# Swapping side chains in an antibody against CyaY

The surface this antibody covers on CyaY, an iron-sulfur cluster assembly protein from Gammaproteobacteria, is built around a stretch of beta sheet with exposed isoleucines and a tryptophan. Beside the sheet, a helical segment presents a proline and a leucine, while a polar loop offers charged side chains and backbone groups available for hydrogen bonding.

The target sequence: MKDHEYHALVDAFFQYVEDTIDESYPDIDCERAGGILTLVFENKTKVILNKQEPLHQIWVATRENGYHFELQGEQWTDNRFGLEIKALLGKACSDQSGEPVTFP

The starting antibody Fv: VH: EVQLVQSGAEVKKPGSSVKVSCKASGYTLTSYFMHWVRQAPGQGLEWIGEIYPKKDYTKYNQKFKDRATLTVDKSTSTAYMELSSLRSEDTAVYYCARLPEQDLFDDEDVWGQGTLVTVSS VL: DIQMTQSPSSVSASVGDRVTITCKASQSINKYLAWYQQKPGKSPKLLIYKVPNLQSGVPSRFSDSGSGTDFTLTISSLQPEDFATYFCQQGLLEPATFGGGTKVEIK

Computed backbone of the complex, before any changes:
């Protein structure tokens, strides 16, 4: 995968996350700066999605843990636990917001 | 045993350059970020930058981006930090290190022994 | 960049004392904080990673409390080998940033 292909895929995914939050979860704030997407919850905890271009990964930091997602086929999968990124984000956002959050 | 062994102390004049070496052993240098950090006498730690040798990726603290150069010689497993246009405030101990991050692989830190660079007229 | 503010800059203490050192981040870093110990003339050594996890071989008298922006390193009963300088580091975002350090000295 070339770097420009990586950026195109990740930028599209970050936009999808932003759109989902903005449309359905107004109590969660999205902040986008460069290669970083930050979700800020009412309890002041964060979920941070960070581009790691040299590894072609998305690093996600939740309140409790960090995850390194790699593209496996059409899905971003964590290389340690095998979690799919939308499922992980849904669980972390649900835990940190106190309301059910999903990324379909 | 994982080790980072740095080159010896240096005394430099203002306006010159210094190149500090950091030889890695006991692990695959190219599979980890290598960080460079300095510590002025009696001061805290200041991050200079990082290199990911497998991808020739470097990132610098904005303060140093015009003067610092990080490289790796993969054949000798040796990282290098070069700092140009030296000033008296660059007098510090310079460390290479493998630092903890949001790390899935290894929760150990590894530091070189440090290299004192003294800049004086 | 995330600023890390450490206090106090130094503390004088006796063997057996409880010592606390605080570290403040300029924005939430969740639990992505590390603590290091540095003895004179030596490189730093990791004590605590992704708080509150103790590094292997670190005595249980070292602990951390906190999350978000405010963190405290505690040495519950100071030992002679604990006289050193302690640094915090945030590991959430690049660039990695460090606190200014706290020197623990014998009284």

Heavy-chain residues carry the prefix H:, light-chain residues carry L:, and target residues have no prefix. Numbering runs sequentially along each chain rather than following an antibody scheme. Each mutant makes one swap in the reference, the best design so far, and is compared with it. However plausible they look, the structures and binding effects here are all computed, not measured.

## L:E94P

With proline replacing L:Glu94 in CDR-L3, predicted affinity rises sharply. The glutamate only grazes Gln52, whereas the proline rests against Ile36 on the sheet. Elsewhere, L:Asn30 gains packing against Lys46, and L:Lys50 gains a hydrogen bond to the Glu64 backbone. The compact, nonpolar ring probably suits the isoleucine and may also steady the loop. This mutant becomes the reference.

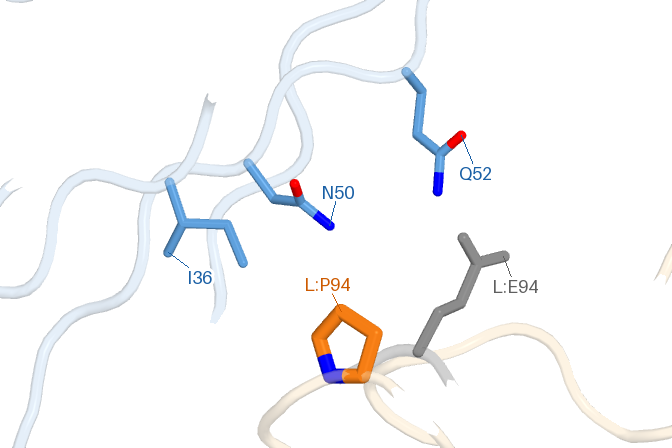
L:E94P, with the old side chain in gray, the new one in orange, and target residues Ile36, Asn50 and Gln52 in blue. The close-ups each come from a single predicted structure, whose polar contacts are dashed; the text follows the consensus of the predictions, so the two can differ.

## L:L93W

Tryptophan in place of the neighboring L:Leu93 is predicted to be strongly deleterious. The leucine lies against both Ile36 and Ile48, a match of aliphatic side chains. The mutant cannot be placed reliably on the target, so its contacts are unknown, but the broad, rigid indole may be too large for this spot.

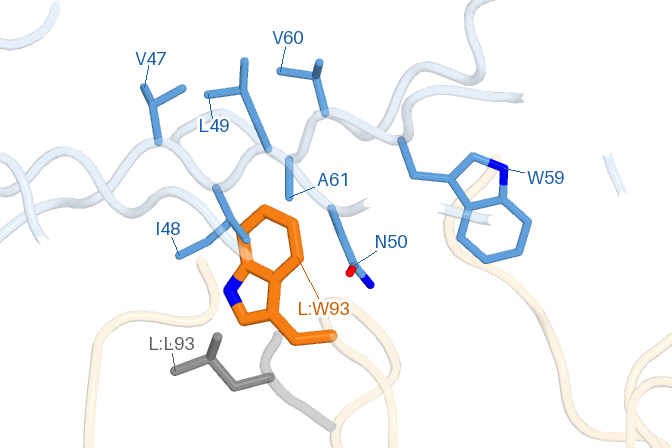
L:L93W laid onto the reference pose, near Ile48, Asn50, Trp59 and Ala61.

## H:Q102Y

Swapping H:Gln102 in CDR-H3 for tyrosine is expected to hurt a great deal. The glutamine packs against Trp59, while the tyrosine only brushes Trp59 and Gln52, and L:Tyr32 loses its packing against Thr62. An aromatic ring can pair well with tryptophan, but this one apparently cannot settle where the slimmer, more flexible glutamine does.

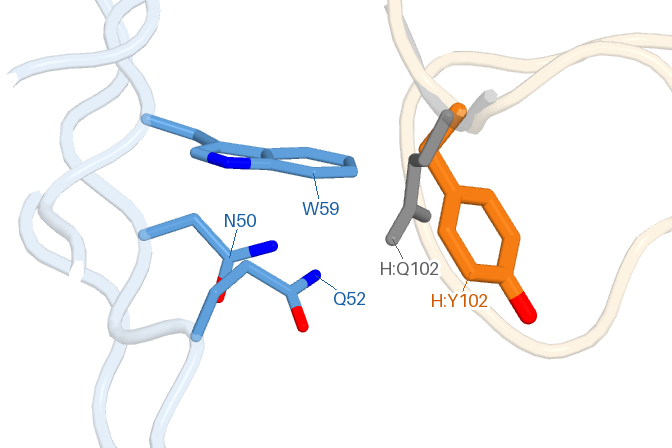
H:Q102Y with target residues Asn50, Gln52 and Trp59.

## L:N30Y

When L:Asn30 in CDR-L1 becomes tyrosine, predicted affinity falls steeply. The asparagine bridges a strand and the polar loop, hydrogen bonding to the backbones of Lys46 and Thr62 while touching Lys46 and Arg63. Tyrosine keeps the Lys46 bond and lies against Thr45 and Arg63, but gives up the bond to Thr62.

Nearby, L:Ser28 loses its hydrogen bonds to Lys44 and Lys46. New contacts from H:Phe33 and H:Lys55 do not seem to make up for the disturbed network.

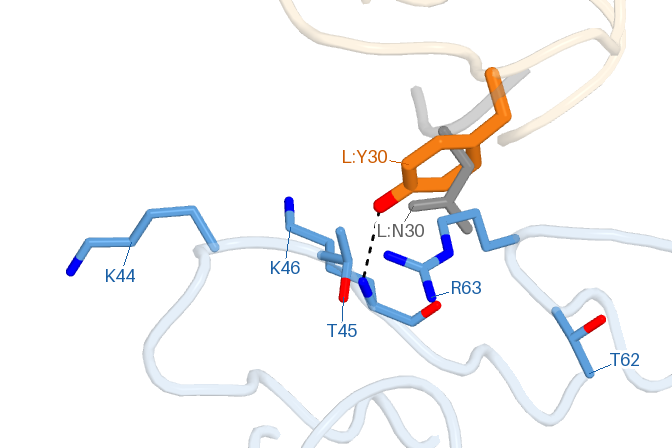
L:N30Y beside Lys44, Thr45, Lys46, Thr62 and Arg63.

## L:Y32N

The mutant with asparagine instead of L:Tyr32 is predicted to bind much worse. This CDR-L1 tyrosine lies against Ala61, Thr62 and Asn65 and hydrogen bonds to the backbone at Thr62, Asn65 and Gly66. No trustworthy pose emerges for the mutant. Asparagine can form hydrogen bonds too, but it probably lacks the reach and flat surface needed here.

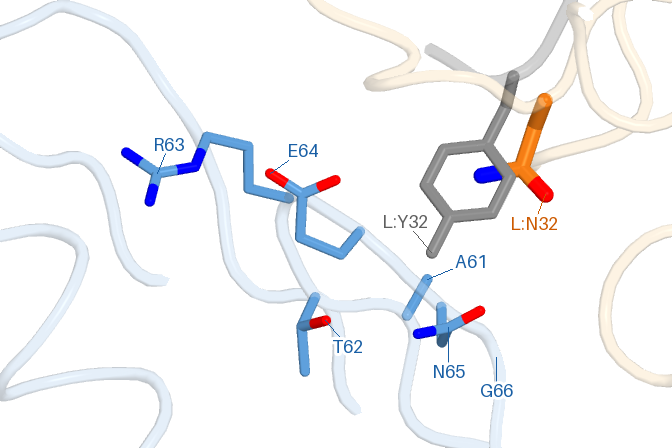
L:Y32N overlaid on the reference pose, with the target segment from Ala61 to Gly66.

## H:F33Y

Changing H:Phe33 in CDR-H1 to tyrosine greatly decreases predicted affinity. The phenylalanine sits against Pro54 in the helical segment, a common pairing of aromatic and proline rings. The mutant's placement is uncertain, leaving no contacts to explain the result. Perhaps the added hydroxyl has no room, or is buried without a partner.

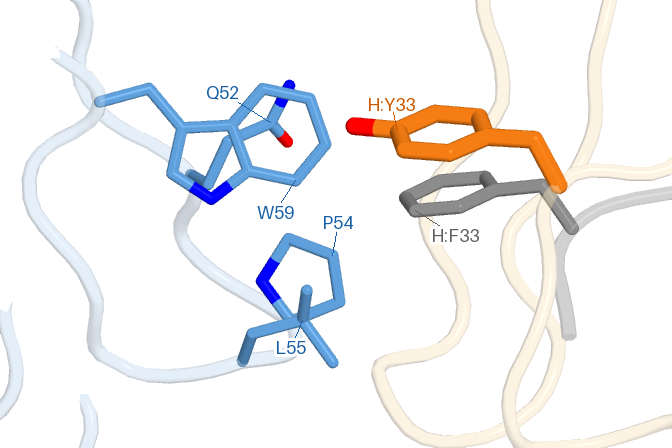
H:F33Y laid onto the reference pose, near Gln52, Pro54, Leu55 and Trp59.

## L:L92V

Shortening L:Leu92 in CDR-L3 to valine increases predicted affinity. Both side chains contact Ile48, so the differences lie elsewhere: H:Gln102 gains a hydrogen bond to Gln52, H:Tyr57 meets Glu53, and L:Ser28 packs against Lys46. In exchange, L:Tyr32 stops packing against Thr62 and L:Leu93 leaves Ile36. The smaller side chain may let the antibody seat itself a little differently. The swap joins L:E94P in the reference.

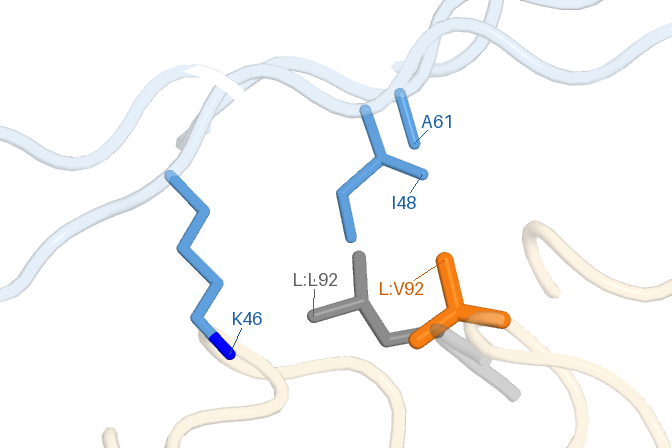
L:L92V with target residues Lys46, Ile48 and Ala61.

## L:P52G

Glycine in place of L:Pro52 in CDR-L2 is predicted to be beneficial. Neither residue makes a lasting contact with CyaY, so the contacts do not explain the gain. One possibility is that glycine relaxes a backbone that proline constrains. The reference now carries L:P52G along with L:L92V and L:E94P.

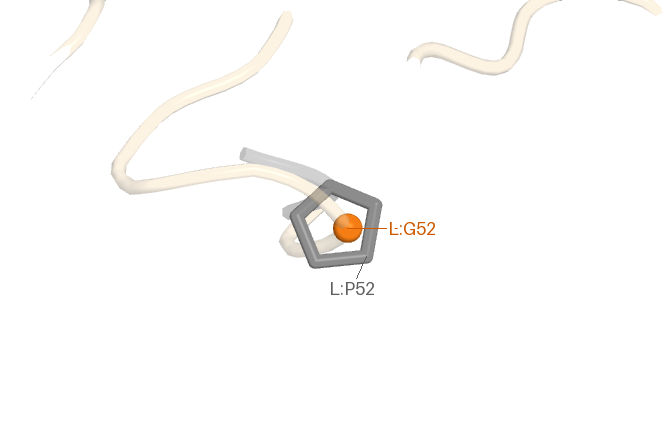
L:P52G, with no target residue close enough to be drawn.

## L:N30H

Putting histidine at L:Asn30 is expected to hurt badly. In the reference, the asparagine still ties together the backbones of Lys46 and Thr62, while the mutant has no dependable pose. Histidine offers both a donor and an acceptor, but its ring probably cannot present them with the geometry of the small amide.

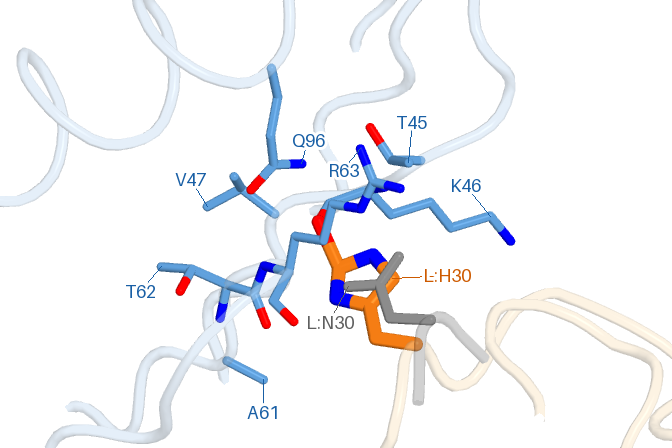
L:N30H among target residues including Thr45, Lys46, Thr62 and Arg63.

## L:K50H

With histidine replacing L:Lys50 in CDR-L2, predicted affinity falls a long way. The lysine hydrogen bonds to Asn65, whereas histidine merely skims Glu64. The salt bridge between L:Lys31 and Glu64 also disappears, as do the bonds from H:Gln102 to Asn50 and Gln52, although CDR-H3 picks up packing against Tyr67 and His68. Lysine's length seems important for reaching the polar loop.

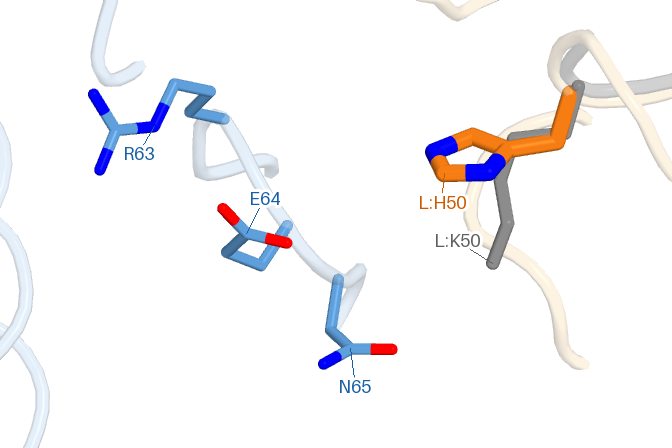
L:K50H next to Arg63, Glu64 and Asn65.

## L:S28Y

Exchanging L:Ser28 in CDR-L1 for tyrosine is predicted to be highly deleterious. The serine hydrogen bonds to the Lys44 backbone, bonds to Lys46 through its own backbone, and also packs against Lys46. Tyrosine retains only the packing. CDR-H3 makes new contacts with Asn65, His68 and Phe81, but H:Gln102 loses its hydrogen bonds and H:Tyr57 leaves Glu53. A small residue probably allows the close approach that backbone bonding requires.

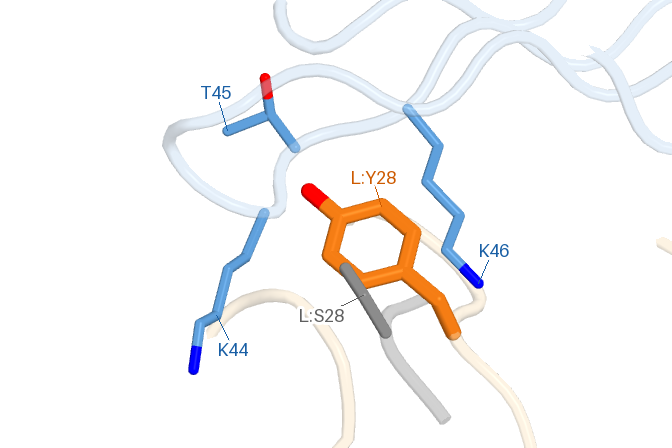
L:S28Y alongside Lys44, Thr45 and Lys46.

## H:Y52W

Enlarging H:Tyr52 in CDR-H2 to tryptophan gives a mutant predicted to bind far worse. The tyrosine covers Pro54 and Leu55, and where the tryptophan would sit is unresolved. Since both are aromatic, the likely problem is the size or shape of the double ring against the helical segment.

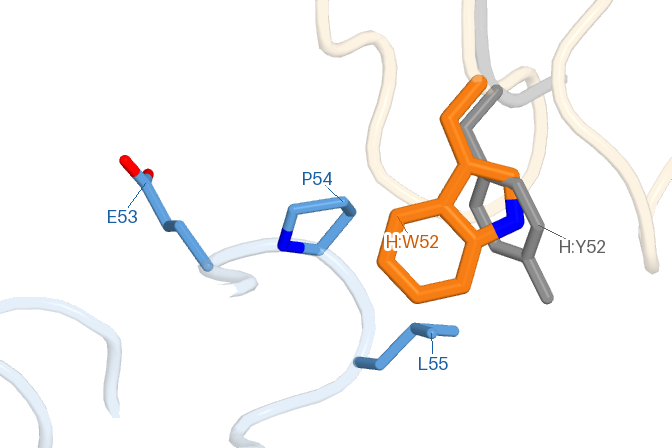
H:Y52W overlaid on the reference pose, with Glu53, Pro54 and Leu55.

## L:L93D

When L:Leu93 becomes aspartate, predicted affinity decreases sharply. The leucine contacts Ile48 in the current reference, and the mutant finds no convincing pose. Holding a carboxylate against isoleucine would strip away its water with little in return. Together with the tryptophan result, this suggests a need for a nonpolar side chain of moderate size.

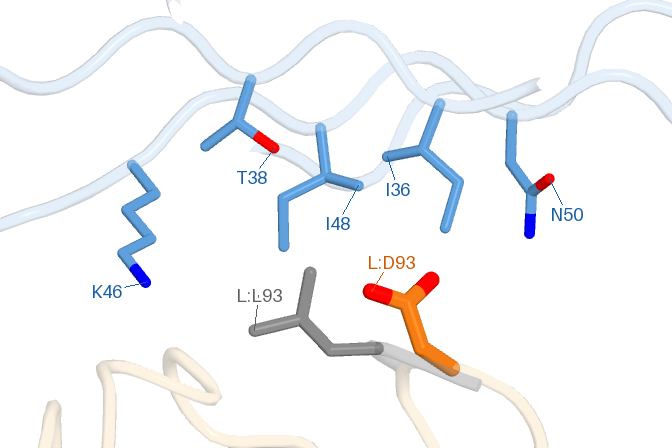
L:L93D laid onto the reference pose, near Ile36, Thr38, Lys46, Ile48 and Asn50.

## L:P94F

Phenylalanine at L:Pro94 is expected to hurt substantially. The proline rests on Ile36, but the larger ring lies against Gln52 instead, and the antibody shifts on the target. The heavy chain loses the hydrogen bonds from H:Lys55 to the Pro54 backbone and from H:Gln102 to Asn50, plus the contact between H:Tyr57 and Glu53. Hydrophobicity alone appears insufficient at this position.

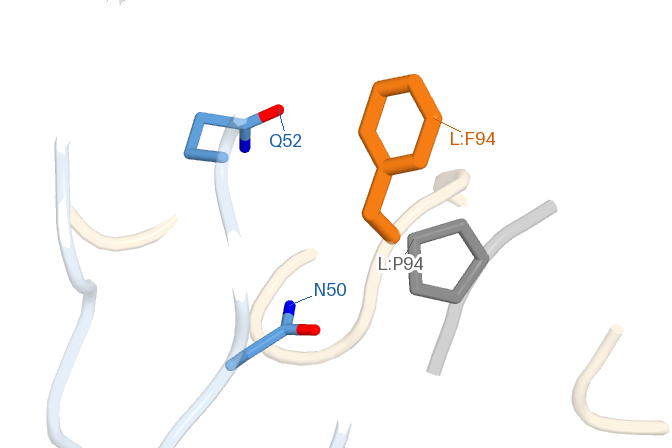
L:P94F near Asn50 and Gln52, with the reference antibody laid onto the mutant's pose.

## L:N30G

Trimming L:Asn30 to glycine makes predicted affinity fall steeply. The swap removes the side chain that sits between Lys46, Thr62 and Arg63, and the resulting complex is too uncertain to interpret. Excess bulk cannot explain this case, so the common thread with tyrosine and histidine is probably the loss of a well-placed amide.

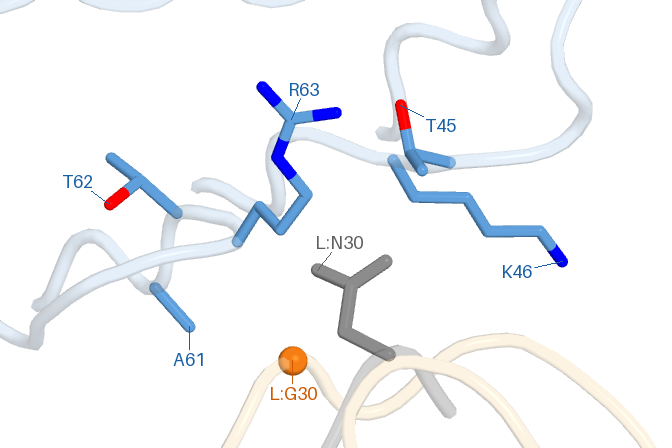
L:N30G with Thr45, Lys46, Ala61, Thr62 and Arg63.

## L:V92Y

The mutant carrying tyrosine instead of L:Val92 is predicted to bind much worse. Valine sits against Ile48, while the tyrosine version cannot be positioned with any certainty. Valine ranks above leucine and tyrosine far below valine, a pattern consistent with limited room over the sheet.

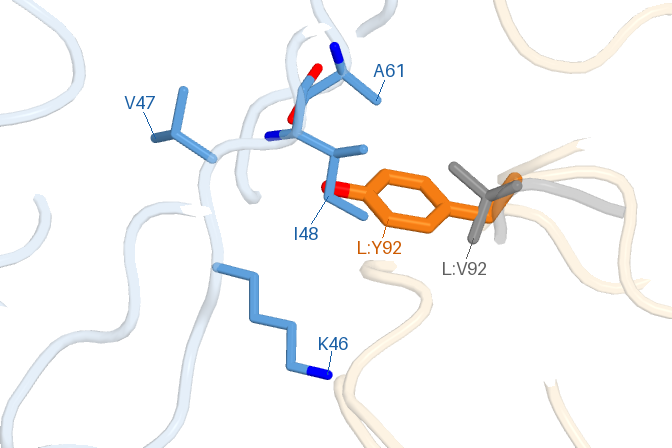
L:V92Y overlaid on the reference pose, near Lys46, Val47, Ile48 and Ala61.

## H:Y57E

Replacing H:Tyr57 in CDR-H2 with glutamate is predicted to be strongly deleterious. The tyrosine leans on Glu53 and Pro54. The mutant lacks a reliable pose, but chemistry suggests two costs: the ring covering the proline is gone, and a negative charge arrives beside the target's own glutamate.

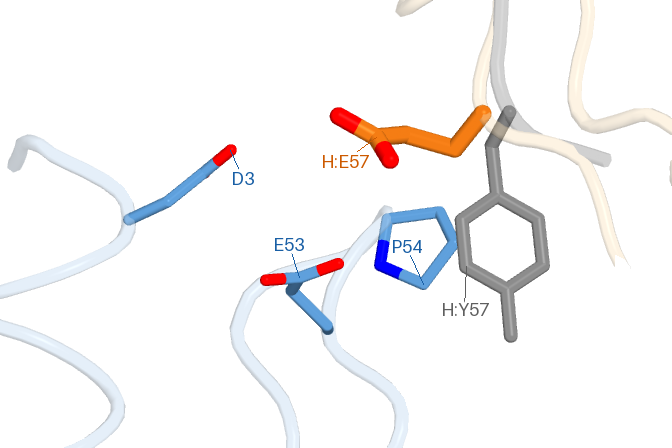
H:Y57E with target residues Asp3, Glu53 and Pro54.

## L:P94Q

With glutamine substituted for L:Pro94, predicted affinity decreases greatly. The ring that meets Ile36 is removed, and no well-defined binding mode emerges. Glutamate, phenylalanine and glutamine all fare far worse than proline, which points to its compact shape or backbone constraint, rather than simply its lack of charge.

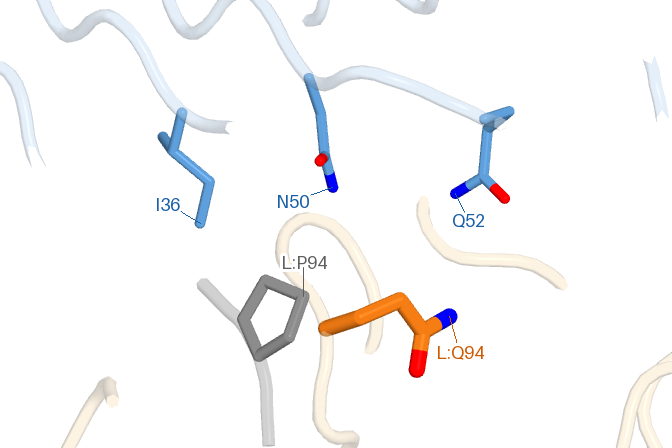
L:P94Q laid onto the reference pose, with Ile36, Asn50 and Gln52.

## The design with L:P52G, L:L92V and L:E94P

The best design of the series carries these three light-chain swaps and an unchanged heavy chain. It is predicted to bind far better than the starting antibody, and its interface is modelled with confidence.

Its sequence: VH: EVQLVQSGAEVKKPGSSVKVSCKASGYTLTSYFMHWVRQAPGQGLEWIGEIYPKKDYTKYNQKFKDRATLTVDKSTSTAYMELSSLRSEDTAVYYCARLPEQDLFDDEDVWGQGTLVTVSS VL: DIQMTQSPSSVSASVGDRVTITCKASQSINKYLAWYQQKPGKSPKLLIYKVGNLQSGVPSRFSDSGSGTDFTLTISSLQPEDFATYFCQQGVLPPATFGGGTKVEIK

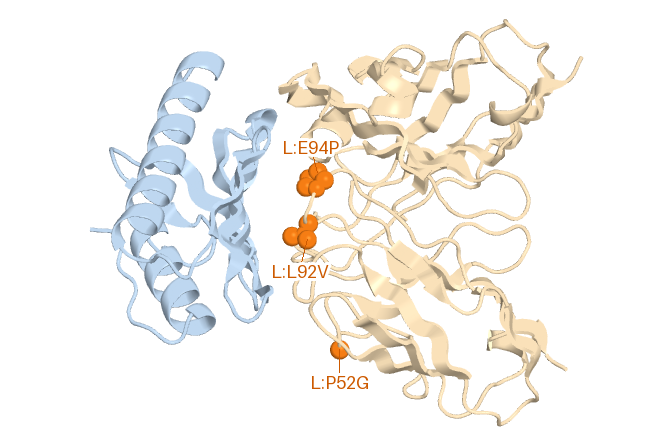
The whole final complex, with CyaY in pale blue, the antibody in pale orange, and the side chains that differ from the start as orange spheres.

## What CyaY wants from a binder

Over the sheet, the predictions favor compact, nonpolar side chains in CDR-L3: L:Val92 and L:Leu93 against Ile48, and L:Pro94 against Ile36. Away from the contact surface, they prefer glycine to proline at L:52.

Along Lys44 to Lys46 and the polar loop, they favor precisely placed hydrogen bonds, many of them to the target's backbone. The small L:Ser28, the amide of L:Asn30 and the long ring of L:Tyr32 supply these. L:Lys50 reaches Asn65, and L:Lys31 pairs with Glu64, though no swap tests that salt bridge directly.

Around Pro54 and Leu55, the preferred arrangement is the aromatic cluster of H:Phe33, H:Tyr52 and H:Tyr57. In CDR-H3, the predictions favor the flexible, polar H:Gln102, which bonds to Asn50 and Gln52 in the final model.

The main thing to avoid is added bulk, since every swap to a larger aromatic residue lowers predicted affinity, even phenylalanine to tyrosine. The predictions also disfavor acidic or polar replacements for residues that cover the isoleucines or Pro54, and shortening the side chains that reach the polar loop.